# A helical minibinder against a DUF306 domain

The target, a DUF306 domain-containing protein from Alphaproteobacteria: MRAFLIAAAAMATCITSASAQSRDAFEGTWAFQTSSYGTEQVGAIMSGAAVISRARGGRYTIRLISNERLVNRETGESAFLTARQACTGENSDGQFTISCQMAEPLEGYEADNFVLQQGETDQLVGVLSSNTSSQVTFSRLR

The starting binder, 63 residues long: MEISKEQYEELLKKLKKRGIDLSEKQLEQLVRFYKSAMENYGSFDEEDFKLAVAAAMFIDENQ

Predicted starting complex, target first:
Amino acid sequence: MRAFLIAAAAMATCITSASAQSRDAFEGTWAFQTSSYGTEQVGAIMSGAAVISRARGGRYTIRLISNERLVNRETGESAFLTARQACTGENSDGQFTISCQMAEPLEGYEADNFVLQQGETDQLVGVLSSNTSSQVTFSRLR
Amino acid sequence: MEISKEQYEELLKKLKKRGIDLSEKQLEQLVRFYKSAMENYGSFDEEDFKLAVAAAMFIDENQ
């Protein structure tokens, strides 16, 4: 009999320690960017960042700032919209839904919603939810 | 859309204080974020800065 049982427990402990460091699948500071969306006349890409903090019962509080780049598809002229959003996140069976409200109003701007799933390590993937869907990737920065 | 030299230098000072080194493209994104926030809200507070830097560090070529 060899003493590898102790080494196996130590290796499992190391793996467990690495897993404990990752903690919550959704907490952290995340950057995000969408694929292109919009109409035939106006293209859009949204980027931004969110701080996701665990609350109770599989829910999360989220501070989110977004920058939407709007491009006139005919002229190439660009405009930018920055939105401050306060959101809630909910994990339900591996689907993470972000529902936002405007933290500070911006006339004509509707708050954004996201439906996400875990992707690769430190990645959430899914859609910016609206009348049209755009793919979005969240990447954990911390 | 333009920012003053003082505004630009303040952004650089904040980055230096945090030890953050942005590429030229990433810095341009931060400036665009700042400009649009000032235009939309008339303010760009510490939380806006932290989040805008986080977003700028995730730049891809479609921005």

The site lay mostly on the target's strands. Binder helix 2 ran across target N67, F80 and T82 toward the loop bearing E104 and L106, while helix 3 lay over target A31, G48, A49 and I65. The binder's connecting loop met target R84.

All structures and binding effects described here were computed, and none was measured. Each round mutated the parent, meaning the best binder so far, and its mutations were dropped unless the variant became the new parent.

## Helix 2 and its neighbours

Round 1 tried N40->E + A54->L. Binder N40 hydrogen-bonded to the backbone of target T82 and packed against L106, while A54 grazed target T29, A31, A49 and L141. The pair was predicted to be harmful, and no reliable pose emerged. Glutamate cannot donate a hydrogen bond as an amide does, and leucine may have been too large, but either could have been responsible.

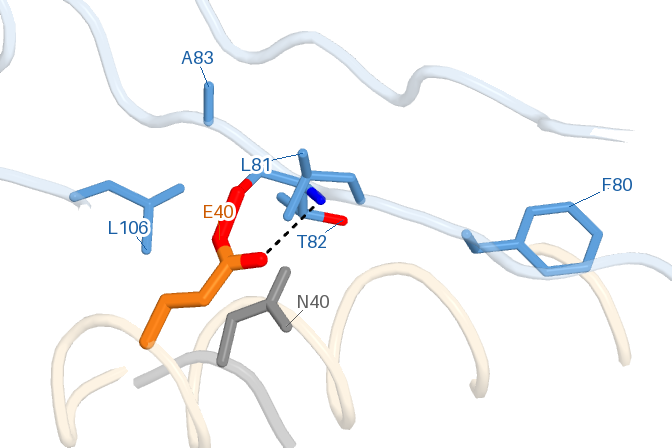
N40->E is shown by target F80, T82 and L106, with the old side chain gray, the new one orange and target residues blue. Dashes in these pictures mark polar contacts in a single prediction; a bond that most other predictions lack is treated as absent in the text.

Round 2 combined Q29->K + R32->Q + N40->Q + S43->T. Binder Q29 brushed target S47 and N67, R32 rested on target F80, N40 bonded to the target's T82 backbone, and S43 hydrogen-bonded to target R84. Predicted affinity was far higher, and this variant became the parent. K29 now hydrogen-bonded to target S47 and N67, while Q32 and T43 preserved the old contacts. Q40 bonded to the backbone of target F80 as well as T82, and packed on L81 and L106. Longer reach at 29 and 40 plausibly helped, though no single mutation could be credited.

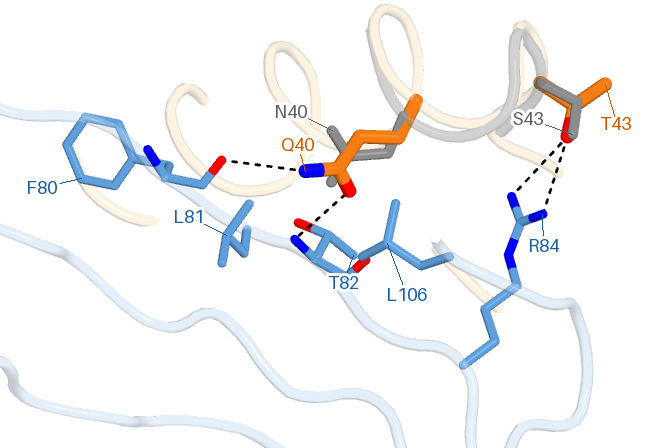
N40->Q and S43->T are shown with target F80, L81, T82, R84 and L106.

Round 3 made E61->V in helix 3, where the glutamate had no lasting contact with the target. The change was predicted to be harmless. Valine found no partner either, which probably explained the indifference.

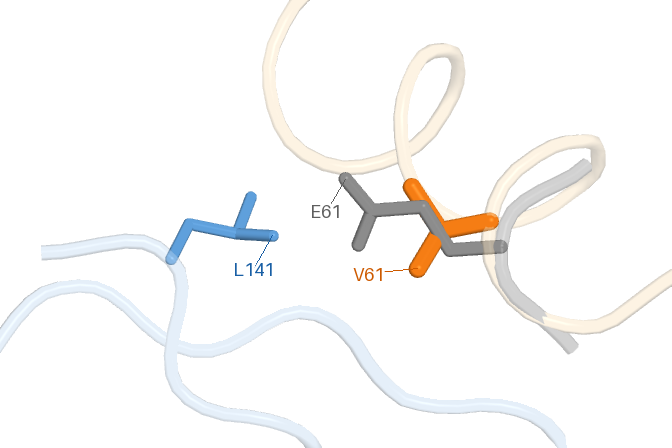
E61->V is shown near target L141.

In round 4, F33->H replaced a binder ring that lay on target I65, S66 and N67. This was predicted to impair binding. Histidine touched target I65, N67 and T82, while binder S36 lost its bond to target N67 and binder A37 left target T82. A polar ring may have been poorly suited to this partly greasy patch.

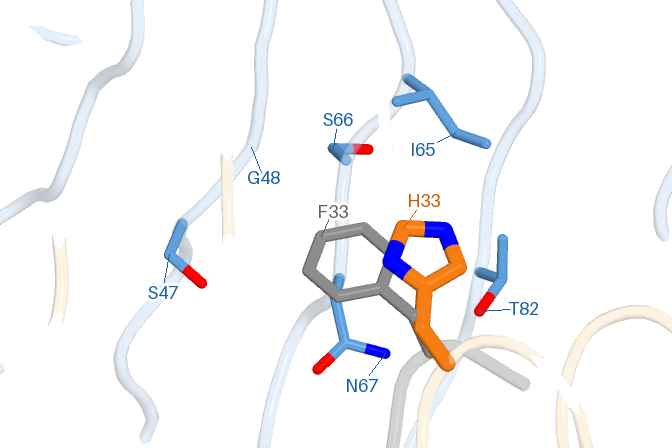
F33->H is shown with target I65, S66, N67 and T82.

Round 5 tested Q40->T, at the binder glutamine that bonded to the backbone of target F80 and T82 and packed on L81 and L106. Predicted affinity fell steeply. Threonine retained only the contact with L106, apparently too short to reach the strand's backbone. Binder S36 picked up those backbone bonds but lost its own bond to target N67.

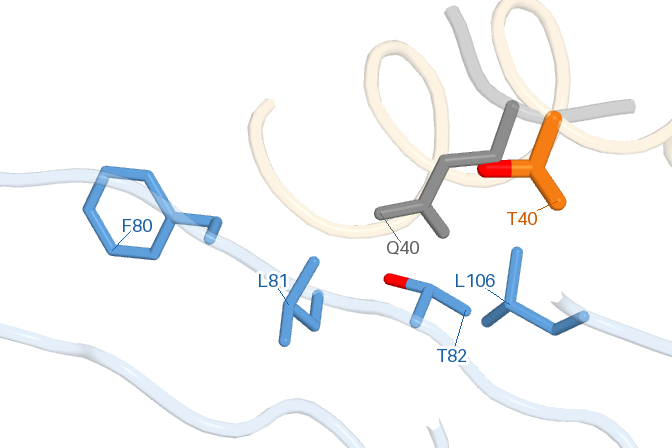
Q40->T is shown with target F80, L81, T82 and L106.

Round 6 brought together A37->Q + Q40->E + T43->Y + A54->V. In the parent, A37 packed on target T82, Q40 bonded to that strand's backbone, T43 bonded to target R84, and A54 skimmed target A31 and its neighbours. The set was predicted to be very harmful, leaving no dependable pose. As in round 1, an acid at 40 accompanied a larger residue at 54, so their effects remained entangled.

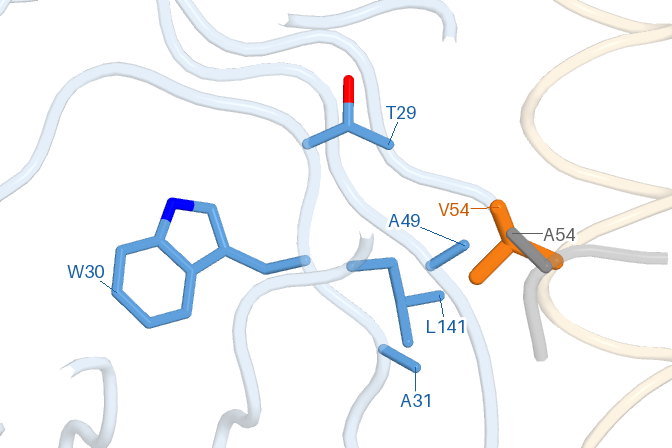
A54->V is shown with target T29, A31, A49 and L141.

Round 7 made S36->Q, where the binder's serine hydrogen-bonded to target N67 and T82 and lay against F80. It was predicted to diminish binding greatly. Q36 bonded to the backbone of target F80, while binder Q40 lost that same bond and its packing on target L81. The longer side chain seemed to compete with its neighbour for the strand.

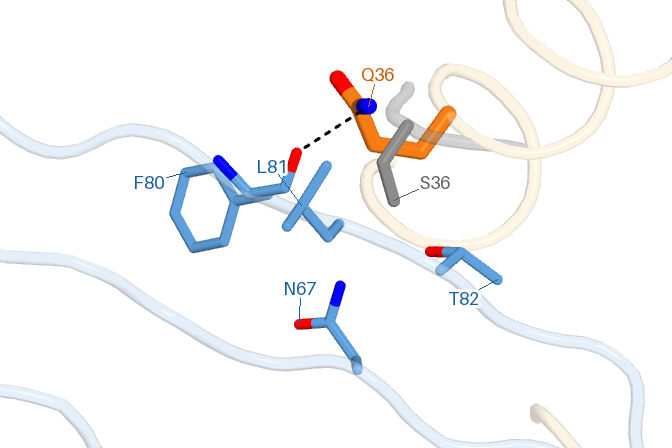
S36->Q is shown with target N67, F80, L81 and T82.

Round 8 tried F33->I, again replacing the ring over target I65, S66 and N67. The mutation was predicted to improve binding and passed into the new parent. I33 packed only on target N67, to which binder Q32 now hydrogen-bonded. The S36 bond and A37 packing lost with histidine vanished here too, so those losses could not explain the difference. A compact, nonpolar side chain perhaps fitted better than either ring.

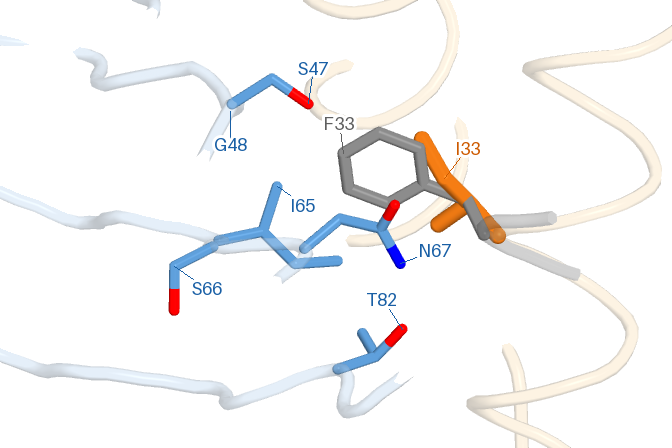
F33->I is shown with target I65, S66, N67 and T82.

Round 9 paired Q32->E + Q40->N. Binder Q32 bonded to target N67 and rested on F80, and Q40 bonded to the target's T82 backbone while packing on L81, T82 and L106. Predicted affinity was lower. E32 lost the N67 bond, and N40 kept its backbone bond but packed only on L106. Binder E47 also lost a salt bridge to target R63. The added charge, the shorter amide or both may have loosened the fit.

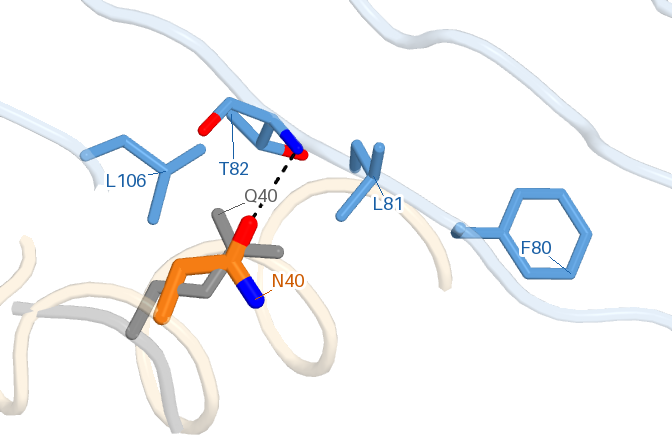
Q40->N is shown with target F80, L81, T82 and L106.

## The flanks and the connecting loop

Round 10 introduced M57->Q + F58->L in helix 3. Binder M57 had no stable contact, whereas F58 covered target A31, F32, Q33 and S139. Predicted binding was essentially unchanged. Q57 grazed target L141, and L58 still packed on target A31 and F32, suggesting that a smaller hydrophobe could cover enough of this patch.

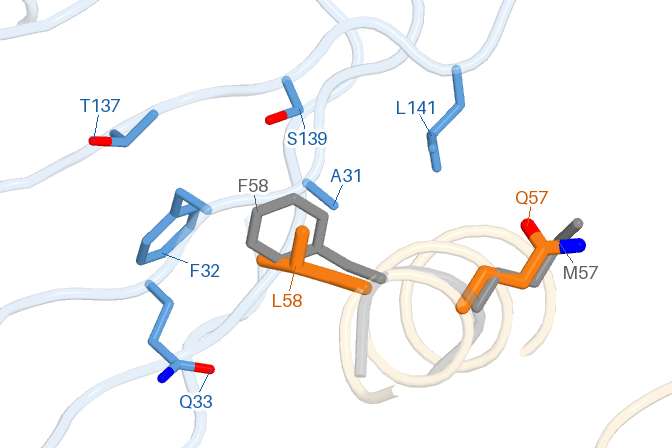
F58->L and M57->Q are shown with target A31, F32, Q33, S139 and L141.

Round 11 tested S36->T + D45->T. Binder S36 hydrogen-bonded to target T82, and D45, in the loop, had no regular partner. The pair was predicted to boost binding, and both were carried forward. T36 packed on target F80, L81 and T82, and T45 lightly touched target R84, although binder K29 lost its bond to target N67. Threonine's extra methyl may have filled space at 36 without glutamine's reach, but its share of the gain was not isolated.

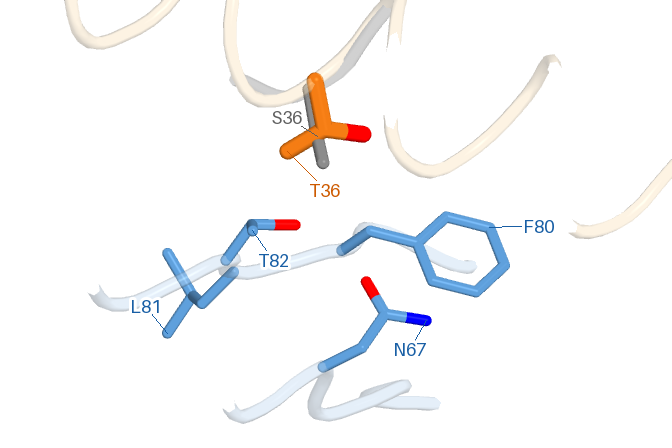
S36->T is shown with target N67, F80, L81 and T82.

Round 12 made E10->M + R18->Y in helix 1, where neither residue engaged the target. Predicted affinity stayed about level. The replacements also made no steady contact, as expected of positions away from the interface.

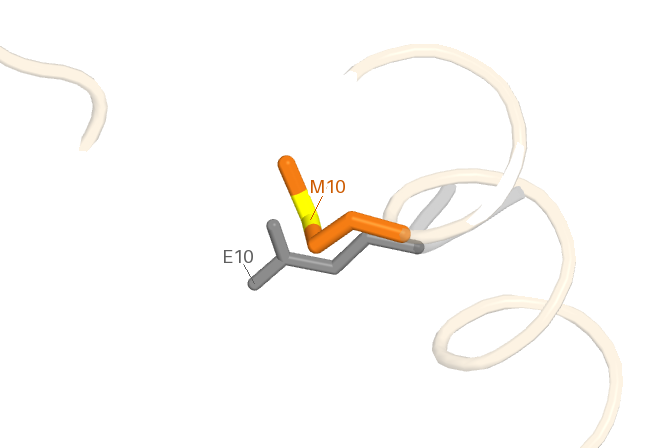
E10->M is shown, with no target residue near enough to draw.

## Helix 3 and the central strands

In round 13, D48->G removed the binder carboxylate that formed a salt bridge with target R84. This was predicted to impair binding severely. The glycine only brushed target I65 and R84, and the pose shifted, costing binder K29 its bond to target S47 and binder Y41 its packing on target R84. The salt bridge probably held the helices in register, though glycine may also have weakened helix 3.

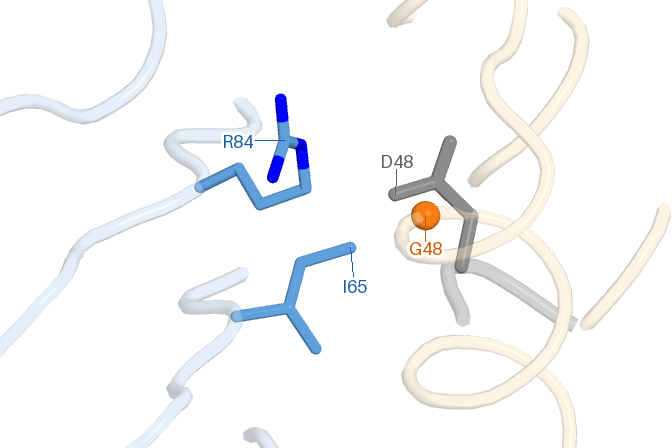
D48->G is shown with target I65 and R84.

Round 14 tried K50->L, at a binder lysine with no persistent target contact. The swap was predicted to be harmless. Leucine likewise stayed clear of the target, so its hydrophobic surface presumably had nothing to bury against.

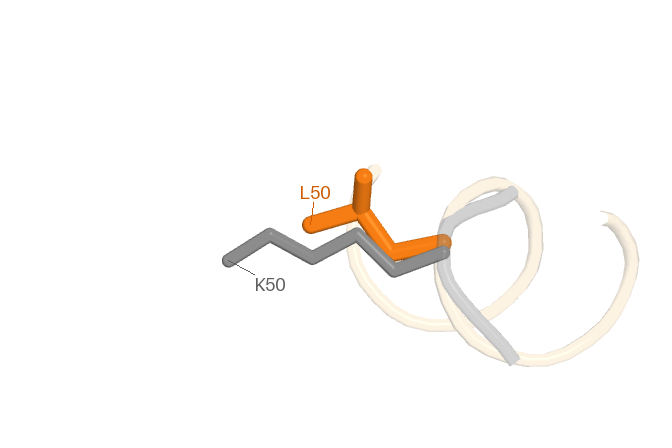
K50->L is shown, with no target residue within drawing range.

Round 15 combined K29->T + T36->F in helix 2. Binder K29 bonded to target S47, and T36 sat against target F80, L81 and T82. Predicted affinity was much lower, and the complex could not be modelled with confidence. A ring at 36 may have crowded the strand, in keeping with the glutamine result, but shortening residue 29 could also have mattered.

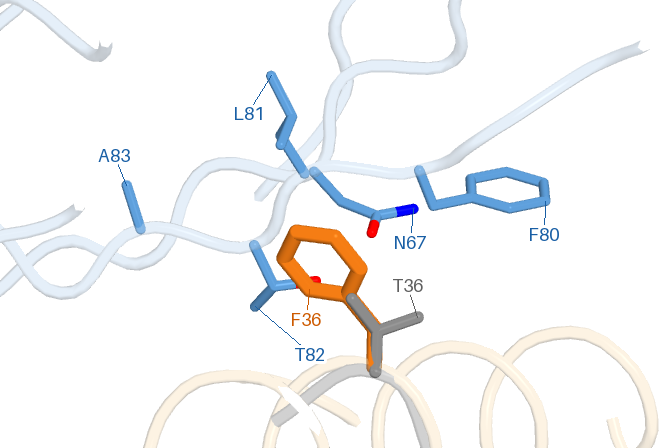
T36->F, with the variant laid onto the parent's pose, is shown by target N67, F80, L81 and T82.

Round 16 made T45->I + E47->D + D48->P + F58->A. Binder T45 grazed target R84, E47 and D48 formed salt bridges with target R63 and R84 respectively, and F58 covered target A31, F32, Q33 and S139. The combination was predicted to be highly harmful and gave no trustworthy pose. Proline removed the charge at 48 and may have distorted the helix, while alanine offered little to pack at 58. The causes could not be separated.

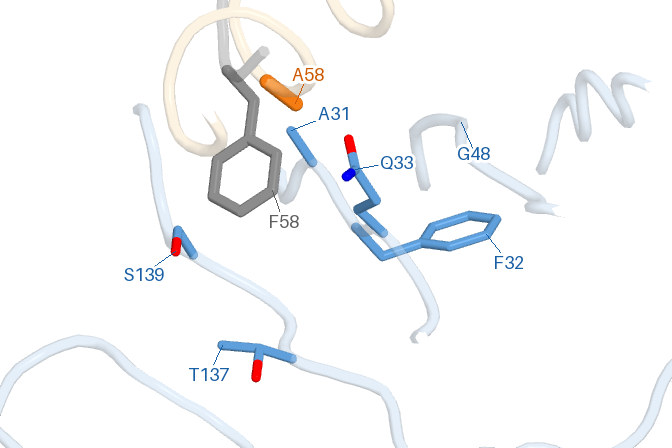
F58->A, with the variant laid onto the parent's pose, is shown by target A31, F32, Q33 and S139.

Round 17 tested M57->Q alone, at a methionine that still lacked a steady partner. It was predicted to leave binding much the same. The glutamine only skimmed target L141 and R142. This suggested that round 10 had hidden no large offsetting effects, and that leucine at 58 was tolerated.

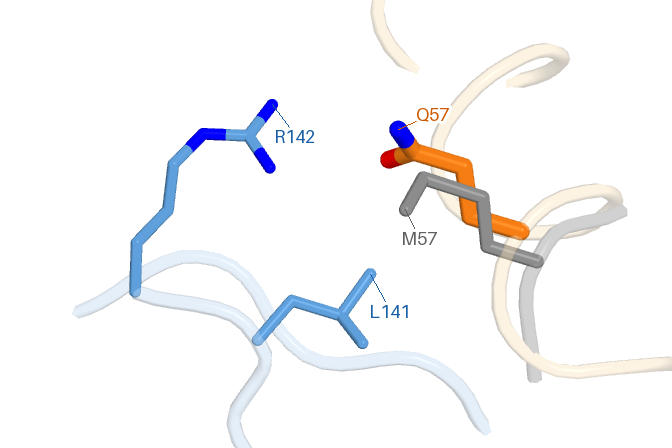
M57->Q is shown with target L141 and R142.

Round 18 paired E47->L + L51->R. Binder E47 packed and formed a salt bridge with target R63, and L51 nestled among target A49, A50, R63, L64 and I65. The mutations were predicted to diminish binding sharply, and no credible pose was found. They removed an acid beside the target's arginine and put a positive charge at a largely nonpolar patch next to it, either of which could have been costly.

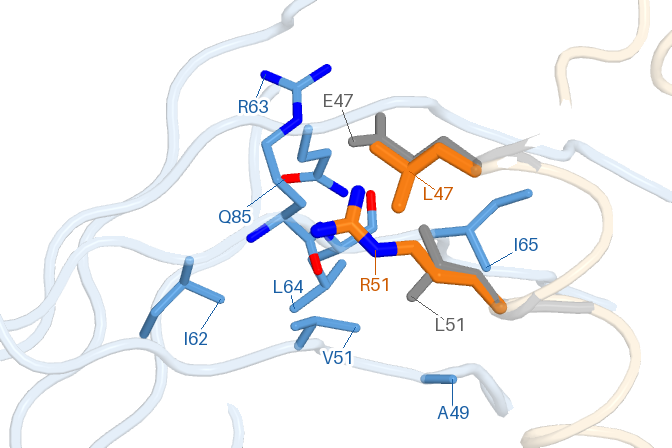
L51->R and E47->L, with the variant laid onto the parent's pose, are shown by target A49, R63, L64 and I65.

Round 19 tried E47->Y + L51->F, replacing the same partner of target R63 and the same leucine over target A49 and I65. Predicted affinity was far lower. The binder took a different pose, with Y47 on target N67 and F80, and F51 on target S47, G48 and I65 through N67. The rings may have been too bulky for the original site, or the lost salt bridge may have let the binder slide.

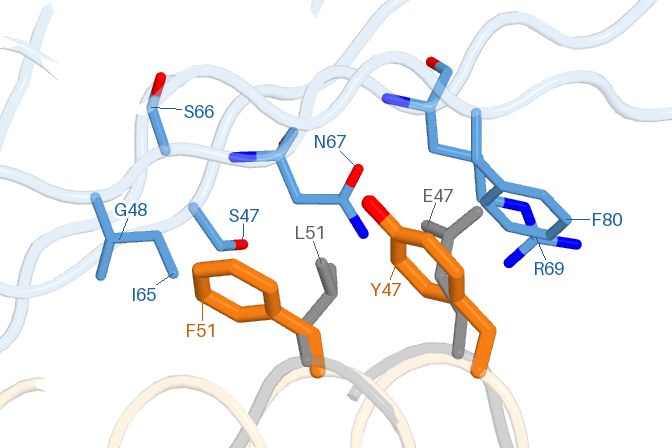
L51->F and E47->Y, with the parent laid onto the new pose, are shown by target S47, G48, I65, N67 and F80.

## The whole interface

The best design was the parent established in round 11: MEISKEQYEELLKKLKKRGIDLSEKQLEKLVQIYKTAMEQYGTFTEEDFKLAVAAAMFIDENQ

It carried Q29->K + R32->Q + F33->I + S36->T + N40->Q + S43->T + D45->T. Its interface was modelled with confidence, and its predicted affinity was far above that of the starting binder.

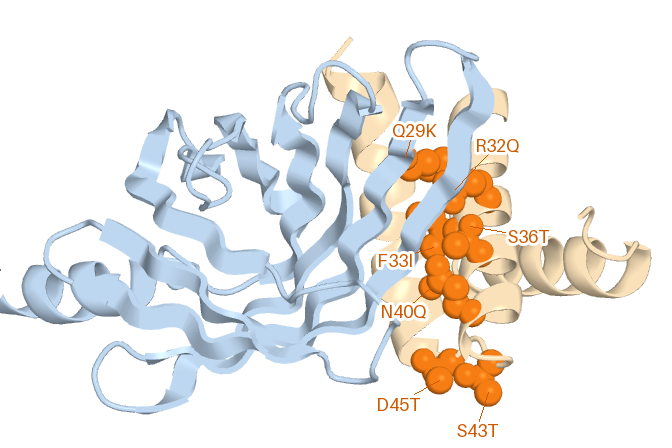
The final complex is shown with the target pale blue, the binder pale orange and side chains that differ from the start as orange spheres.

On helix 2, the predictions favored a long amide at binder position 40 to reach the target's T82 backbone, a small residue such as threonine at 36 against target F80 to T82, and isoleucine over either ring at 33. Binder K29 and Q32 supplied hydrogen bonds to target S47 and N67, though neither was tested alone.

Around target R84, the predictions favored keeping aspartate at binder position 48, supported by Y41 and T43. The best design also had an acid at 47 for target R63, leucine at 51 for the patch around target A49 and I65, and a hydrophobe at 58 over target A31 and F32. Changes at binder positions 10, 18, 50, 57 and 61 made little predicted difference.

The clearest things to avoid were a long side chain at binder position 36, a short one at 40, and glycine in place of the acid at 48. Glutamate at 40, extra bulk at 54, and arginine or phenylalanine at 51 were also suspect, but only on the evidence of combined mutations.